# Mutating a nanobody against a glutaredoxin domain protein

The target, a glutaredoxin domain-containing protein from the TACK group of archaea: MVMGKPLKIEFFKSKTCVVCPKVRELLKKILAEKGLRYEEVVIERDISEDPEALTDLLMLNALSVPVVKIKDTILYEQDAVKEDKLREAVEKFLYQEN

The starting nanobody: QVQLVESGGGLVQPGGSLRLSCAASGFTFTPTDYYWVRQAPGKGPEWLSHMNLITGSIKYTDSVKGRFTISRDNAKNTLYLQMNSLKPDDTAVYYCVALAGGDFMKAYWGQGTQVTVSS

Predicted starting complex, target first:
């Protein structure tokens, strides 16, 4: 648990999404560098298994997966597969205390 | 181009029935899932039924179980929603949604069809 605010990452995905495994591995890598465990921080939202995940995705004005949401930062599609974008979003939340 | 066209909406009395259709065409990648989703004025989208074409699973949200039935005619690429025992609270625009894609999985929407349940 991160002191102050618990980090919560919503990762919208599906099992047939070809690039989604890369996003998972990038998140694992980035979180491990920050001393955080993927399983404790990331909530996977599968739009083919959980109908609520689909409607939540649509409320974000998103029409595709992957989507990575960290608080108010939302990374769509091509941005969600970019390591530098994912790192920036994670660091923004972790270091935005103040 | 991908098209999803809903039809069959209209004005119906409480207790009545309607059958919605969704004609699908133009997909490069075969859809893996279909949904029926509705949106009432001033509210967010509400999923009603889900058909997973890979597993064969069909789900319904609690408020429509026993009243609504999703089905599909594969030969016509048409999805259906049979709606019975309609209530005023069912008034909304109804959409079909298809999931398909390769690298990125995409959700495709139709234009919607209006259903109004009132005396």
């Amino acid at each position: 648990m991160v002191m102050g605010k618990p980090l919560k990452i919503e990762f919208f995905k599906s099992k047939t999404c070809v690039v989604c495994p890369k996003v998972r591995e990038l998140l694992k890598k980035i979180l491990a560098e920050k001393g955080l465990r993927y399983e404790e921080v990331v909530i996977e939202r599968d739009i083919s298994e959980d109908p609520e995940a689909l409607t939540d995705l649509l409320m974000l004005n998103a029409l595709s997966v992957p989507v990575v949401k960290i608080k108010d930062t939302i990374l769509y599609e091509q941005d969600a597969v970019k390591e530098d974008k994912l790192r920036e979003a994670v660091e923004k939340f972790l270091y935005q205390e103040n | 181009q991908v098209q999803l066209v809903e039809s069959g909406g209209g004005l119906v009395q409480p207790g009545g029935s309607l059958r919605l259709s969704c004609a699908a065409s133009g997909f490069t990648f075969t859809p893996t899932d279909y949904y029926w989703v509705r949106q009432a004025p001033g509210k967010g989208p509400e999923w009603l039924s889900h058909m997973n074409l890979i597993t064969g699973s069909i789900k319904y949200t609690d408020s429509v179980k026993g009243r609504f039935t999703i089905s599909r005619d594969n030969a016509k690429n048409t999805l259906y929603l049979q709606m019975n025992s309609l209530k005023p609270d069912d008034t909304a625009v109804y959409y079909c949604v298809a999931l398909a894609g390769g690298d990125f999985m995409k959700a495709y929407w139709g234009q919607g069809t209006q259903v109004t349940v009132s005396s």

Residues are numbered sequentially along each chain, without an antibody numbering scheme. The structures and binding effects are computed estimates that only experiments could confirm.

The site has two parts. The binder's CDR3 loop runs along target residues 16–19 and 63–66, making backbone hydrogen bonds. CDR1, CDR2 and the framework meet the target's Ile47–Glu49 loop and the helix after it. Each trial mutates the binder and is compared with the reference, the best design so far.

## D33L+Y35G+F104Y+A107Y

Q: Is the binder predicted to bind better or worse after D33L+Y35G+F104Y+A107Y?

A: Much worse. In CDR1, Leu33 cannot hydrogen-bond to target Ser48, and Gly35 gives up tyrosine's hold on target Ile47, Pro51 and Leu54. In CDR3, Tyr104 keeps the old contacts and Tyr107 adds hydrophobic ones, apparently too little to compensate.

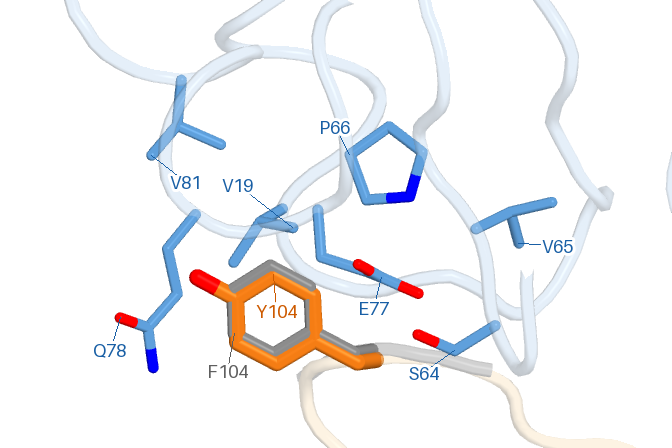
F104Y near target Val19, Pro66 and Glu77, with the old side chain gray, the new one orange and the target blue. Throughout, dashed lines are the polar contacts of just the one model drawn; the text counts only contacts that most of the models share.

## D33N

Q: Claim: D33N improves predicted binding. Agree or disagree?

A: Disagree; it is far weaker. Asp33 hydrogen-bonds to target Ser48, whereas Asn33 lies against target Pro51 in a different pose. The charged side chain may help anchor this version of the binder.

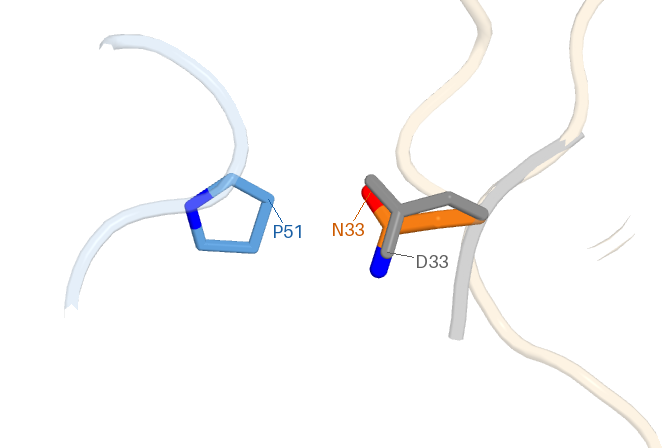
D33N near target Pro51, with the old binder laid onto the new pose.

## Y35L+D103G+F104L+M105V

Q: What's the predicted verdict on Y35L+D103G+F104L+M105V?

A: Unfavorable: much weaker binding. Leu35 lacks the hydroxyl that bonds to the target's Ile47 backbone. Gly103 loses target Val19, and Leu104 reaches neither Val19 nor Gln78. Val105 trades target Thr16 for Ser14 and Cys17. The cost may be spread over several positions.

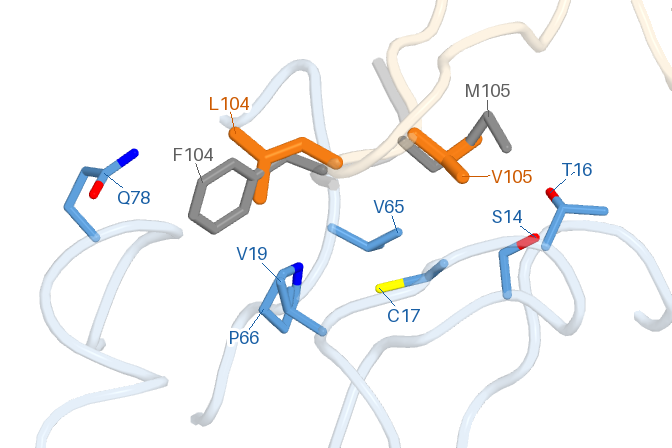
M105V and F104L beside target Ser14, Cys17, Val19 and Pro66.

## M105A

Q: What's M105A likely to do to binding?

A: Likely enhance it, so this becomes the reference. Met105 rests on target Thr16 and Val65. Alanine keeps the backbone bond to Val65 and touches target Cys17, while binder Gly102 gains a backbone bond to Thr16. The smaller side chain may let CDR3 settle closer.

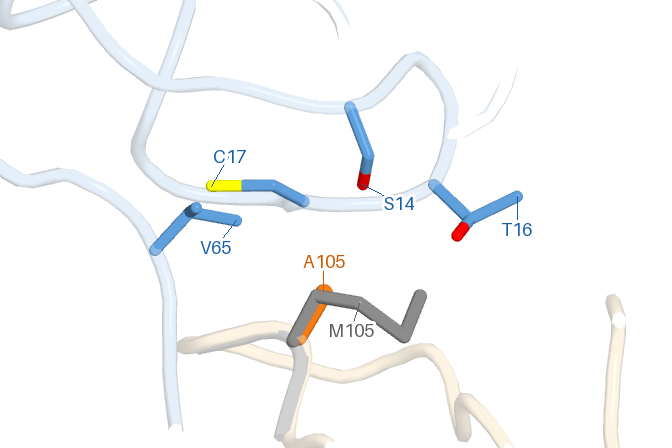
M105A among target Ser14, Thr16, Cys17 and Val65.

## D103T

Q: Does D103T leave predicted affinity intact?

A: Yes, it is about the same, and the reference stays. Both residues bond to target Val18 and Val19 through the backbone, so the charge seems dispensable.

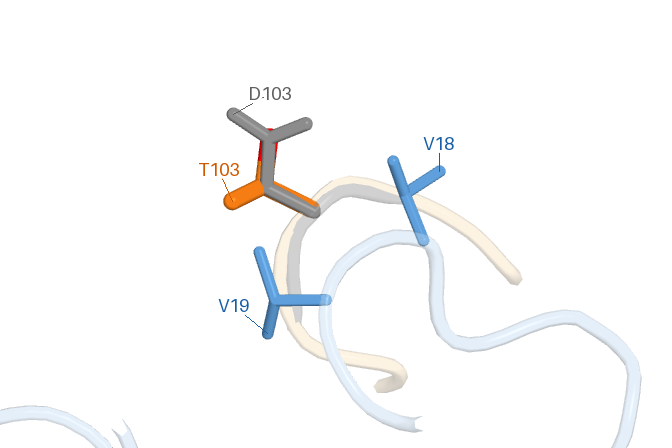
D103T beside target Val18 and Val19.

## D33P+Y35R+D103H+A107L

Q: Does D33P+Y35R+D103H+A107L make this a weaker binder in the model?

A: Yes, weaker. Pro33 loses target Ser48, and Arg35 bonds to the backbone of target Pro51 instead of Ile47. His103 keeps its backbone bonds and Leu107 adds packing on target Ile47, Leu54 and Leu63, so the CDR1 changes are the likelier cause.

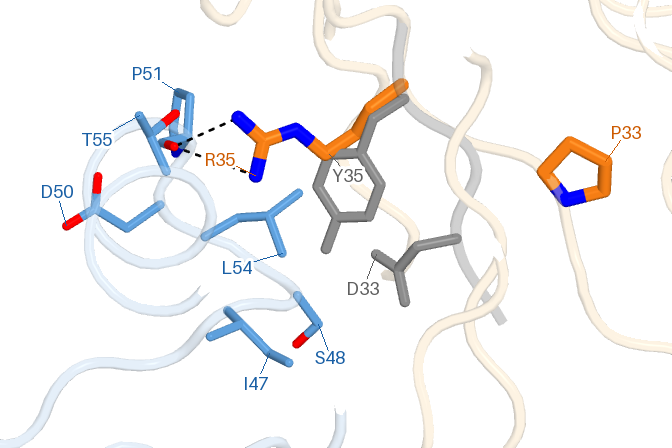
Y35R and D33P near target Ile47, Ser48, Pro51 and Leu54.

## T32L+N52T+K59W+A105V

Q: Should the binder bind better or worse after T32L+N52T+K59W+A105V?

A: Far worse, by prediction. In CDR2, Thr52 and Trp59 drop hydrogen bonds to the backbones of target Ser48 and Glu49, and binder Asp33 loses its Ser48 bond too. Leu32 only grazes target Thr16, while Val105 adds target Ser14. Releasing the Ser48 loop probably hurts.

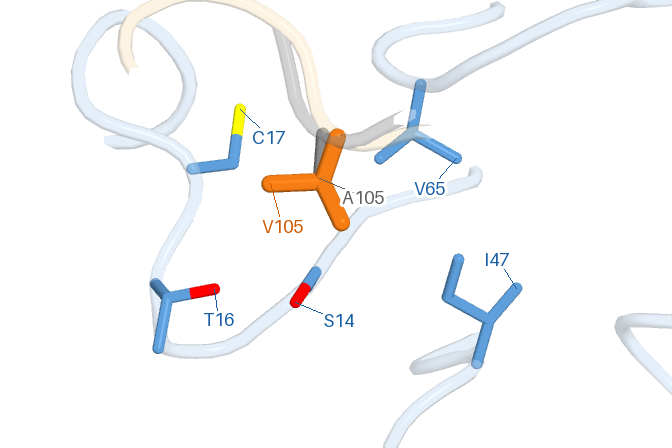
A105V near target Ser14, Thr16, Cys17 and Val65.

## D33N+F104Y+A105M+A107V

Q: Claim: D33N+F104Y+A105M+A107V should outbind the reference. Agree or disagree?

A: Disagree; it is predicted to be about equal and is not kept. Asn33 touches target Ser48 without a hydrogen bond, Tyr104 still covers target Val19 and Pro66, and Met105 returns to target Thr16. Val107 adds packing on target Leu54 and Leu63, and binder Lys106 gains a salt bridge to target Glu77. These gains may offset Asn33 and Met105, each less favorable in single comparisons.

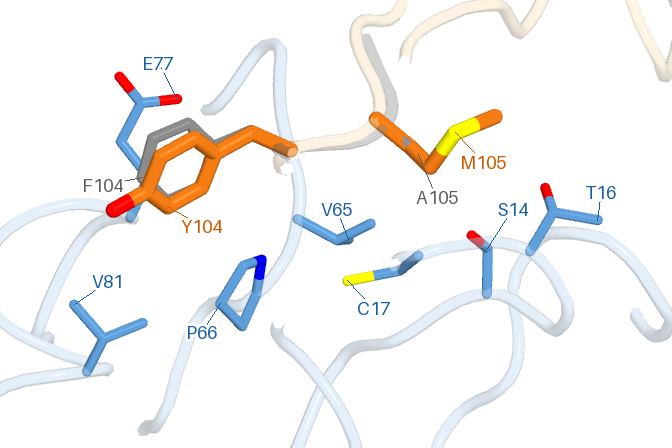
F104Y and A105M near target Thr16, Cys17, Pro66 and Glu77.

## T32S

Q: What's the computed verdict on T32S?

A: Indifferent: no real change in binding, and the reference stands. Without threonine's methyl group, this CDR1 residue only brushes target Thr16, suggesting that the contact matters little.

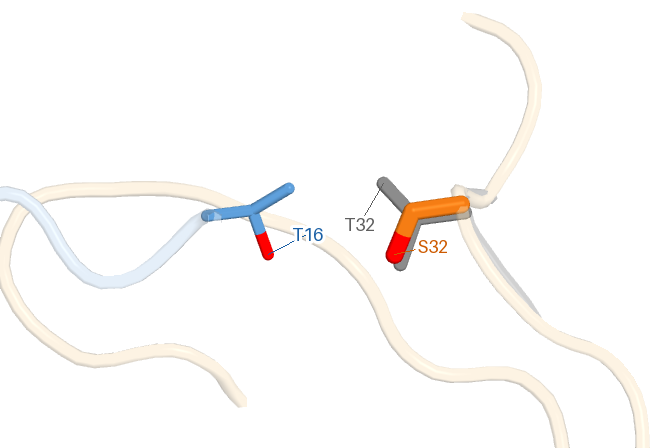
T32S beside target Thr16.

## D103M

Q: What's D103M expected to do to binding?

A: Likely nothing, so it is not kept. Methionine lies against target Val18 and Val19 but retains only the backbone bond to Val19. The trade appears even.

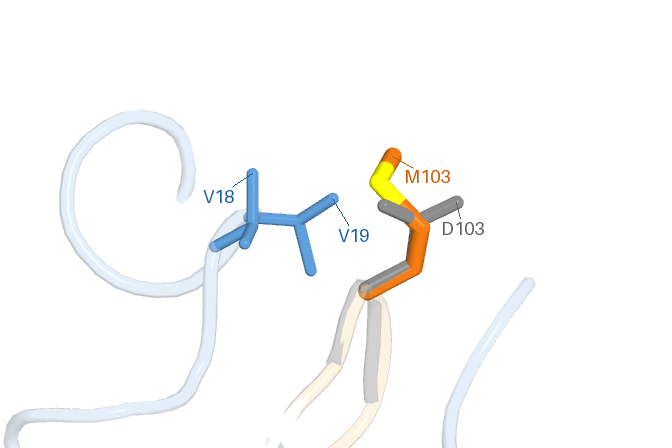
D103M beside target Val18 and Val19.

## D33S+G101H+G102W+A105Q

Q: Does D33S+G101H+G102W+A105Q leave modelled affinity intact?

A: No, it drops sharply. The pose changes and none of the new residues holds the target, so their bonds to target Ser48, Thr16, Val18 and Val65 disappear. Bulk in place of two glycines and an alanine plausibly keeps CDR3 from fitting.

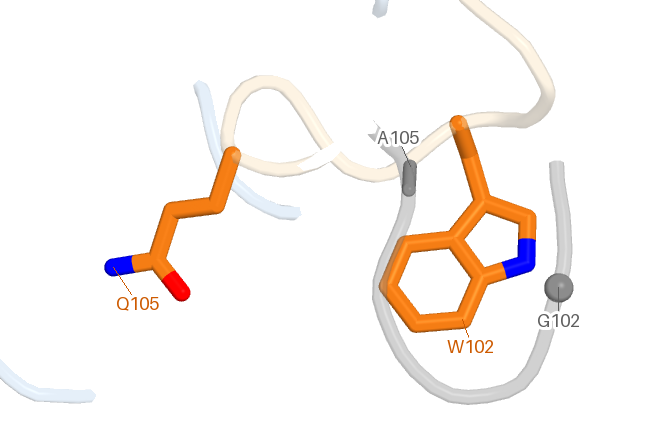
G102W and A105Q, with the old binder laid onto the new pose and no target residue close enough to draw.

## T32I+V97G+D103Q+F104K

Q: Is T32I+V97G+D103Q+F104K predicted to weaken binding?

A: Yes, greatly. Ile32 leaves target Thr16, and Gly97 loses a faint contact with target Leu54. Gln103 preserves its backbone bonds. Lys104 still reaches target Pro66 and Glu77 but loses Val19, Val65 and Gln78, suggesting that a charged chain is a poor substitute for the ring.

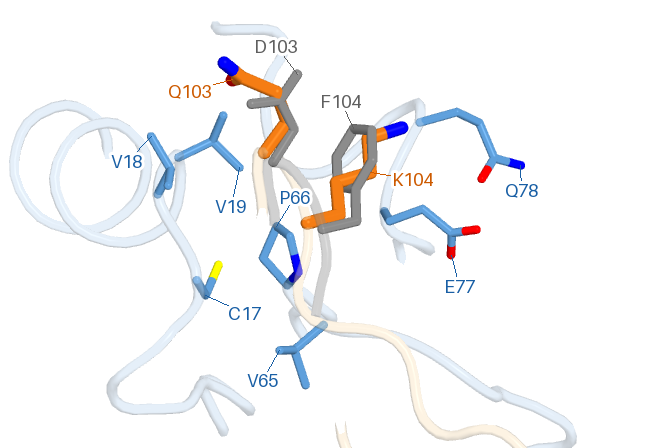
F104K and D103Q near target Val18, Val19, Pro66 and Glu77.

## T32L+H50W+D103Y+F104R

Q: Is modelled binding better or worse after T32L+H50W+D103Y+F104R?

A: Considerably worse. Leu32 and Tyr103 keep the existing contacts, but Arg104 sheds the same ones as lysine. Trp50 in CDR2 loses target Ser48, as does binder Asp33. Both parts of the site suffer, so no single mutation can be blamed.

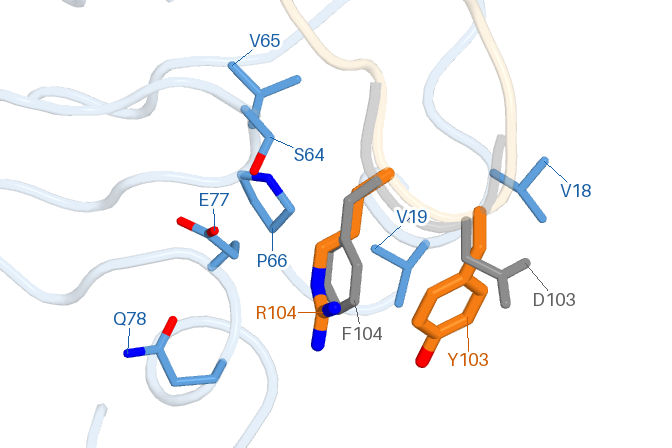
F104R and D103Y near target Val18, Val19, Pro66 and Glu77.

## T32S+D33N+D103T+A107V

Q: Claim: T32S+D33N+D103T+A107V is a better binder than the reference. Agree or disagree?

A: Agree, it is predicted to bind better, and all four mutations carry forward. Val107 reaches target Leu54 and Leu63, where alanine offers only a backbone bond to Leu63. Asn33 lacks the bond to target Ser48, but binder His50 now bonds to that residue's backbone. Ser32 and Thr103 behave as they do alone, where they are neutral. A107V is thus a plausible contributor, though never tested by itself.

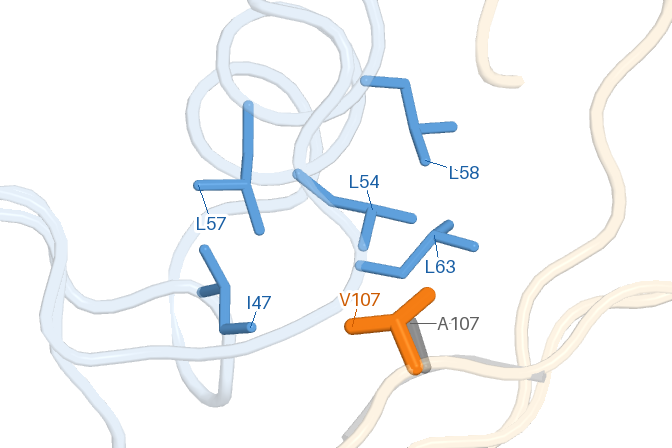
A107V among target Ile47, Leu54, Leu57, Leu58 and Leu63.

## A100V+T103D+F104Y+A105S

Q: What's the modelled verdict on A100V+T103D+F104Y+A105S?

A: Indifferent: binding is similar, and the reference holds. Ser105 trades packing on target Cys17 for hydrogen bonds to Ser14, Thr16 and Cys17, so a small polar residue seems acceptable. Tyr104 keeps most ring contacts, Asp103 keeps its backbone bonds, and Val100 loses only a glancing touch on target Thr16.

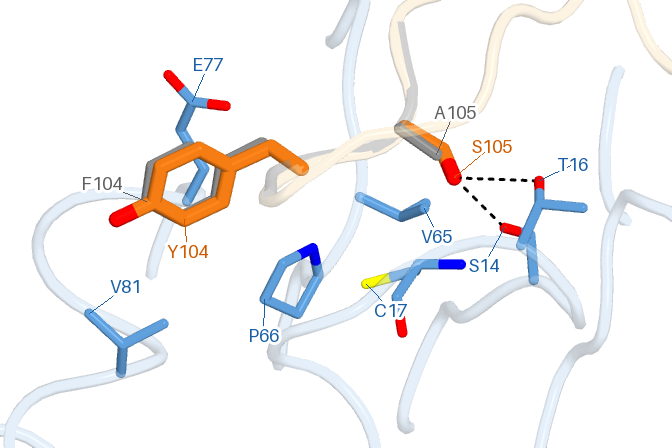
F104Y and A105S near target Ser14, Thr16, Cys17 and Pro66.

## N52S+G102I+F104L+K106F

Q: What's N52S+G102I+F104L+K106F likely to do to binding?

A: Likely diminish it greatly. Ser52 loses target Ser48, and Ile102 loses glycine's backbone bonds to target Thr16 and Val18. Leu104 retains only target Glu77, while Phe106 exchanges the Glu77 salt bridge for contact with target Ser64. Any of these could contribute.

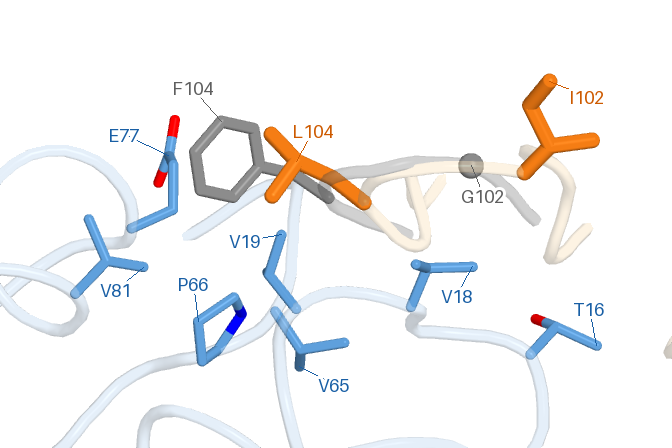
F104L and G102I near target Thr16, Val18, Val19 and Glu77.

## S32I+L99I+G101K+V107R

Q: Does S32I+L99I+G101K+V107R preserve predicted affinity?

A: No, it falls steeply. Arg107 gains target Leu58 and a bond to the Ala62 backbone, but leaves Leu54 and brings a charge among leucines, which may be costly. Ile99 loses target Ser48, and binder His50 loses target Glu49 and Pro51. Lys101 leans on target Thr16, which Ile32 still only skims.

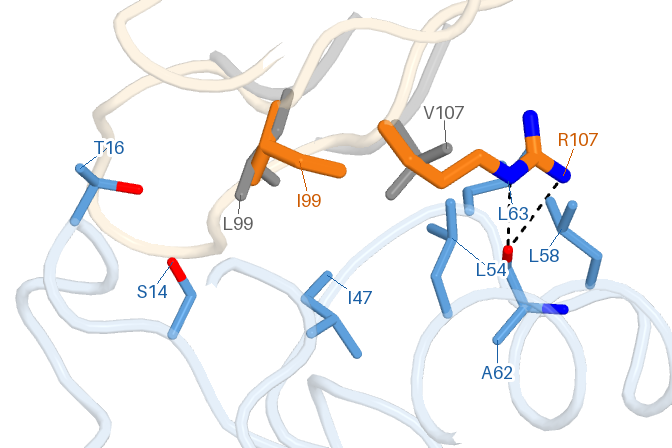
V107R and L99I near target Ile47, Leu54, Leu58 and Leu63.

## The final design

The best design overall carries T32S+D33N+D103T+M105A+A107V. It is predicted to bind far better than the start, with a confidently modelled interface.

Its sequence: QVQLVESGGGLVQPGGSLRLSCAASGFTFTPSNYYWVRQAPGKGPEWLSHMNLITGSIKYTDSVKGRFTISRDNAKNTLYLQMNSLKPDDTAVYYCVALAGGTFAKVYWGQGTQVTVSS

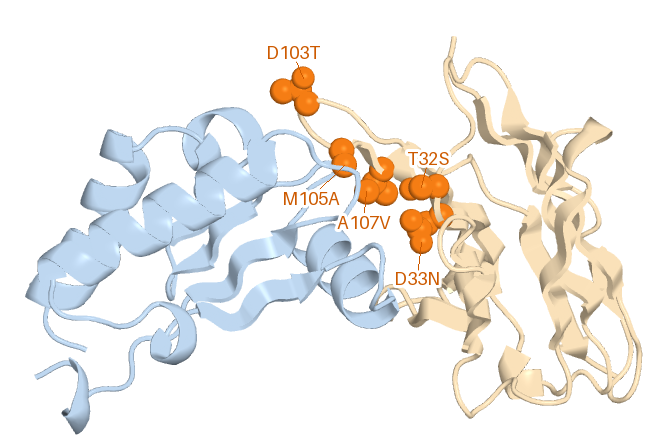
The final complex, with the target pale blue, the binder pale orange and the mutated side chains as orange spheres.

## What this target wants

The predictions favor a CDR3 that lies close enough to bond with the backbones of target Thr16, Val18, Val19, Leu63 and Val65. That points to glycine at binder position 102 and a small residue at 105, where alanine beats methionine and serine appears acceptable. Position 103 works mainly through its backbone and accepts Asp, Thr or Met.

They also favor Phe or Tyr at 104, over target Val19 and Pro66, and a compact hydrophobe such as valine at 107, against target Leu54 and Leu63. Lys106 supplies a salt bridge to target Glu77.

Around the target's Ile47–Glu49 loop, the favored designs keep binder Tyr35, His50, Asn52 and Lys59 as hydrogen-bond partners. Asn33 depends on context, holding up only in designs that also carry Val107.

The models argue against bulk at 102, leucine or a positive charge at 104, arginine at 107, and stripping hydrogen bonds from the Ser48 loop. These cautions come mostly from combined mutations, so each is an inference.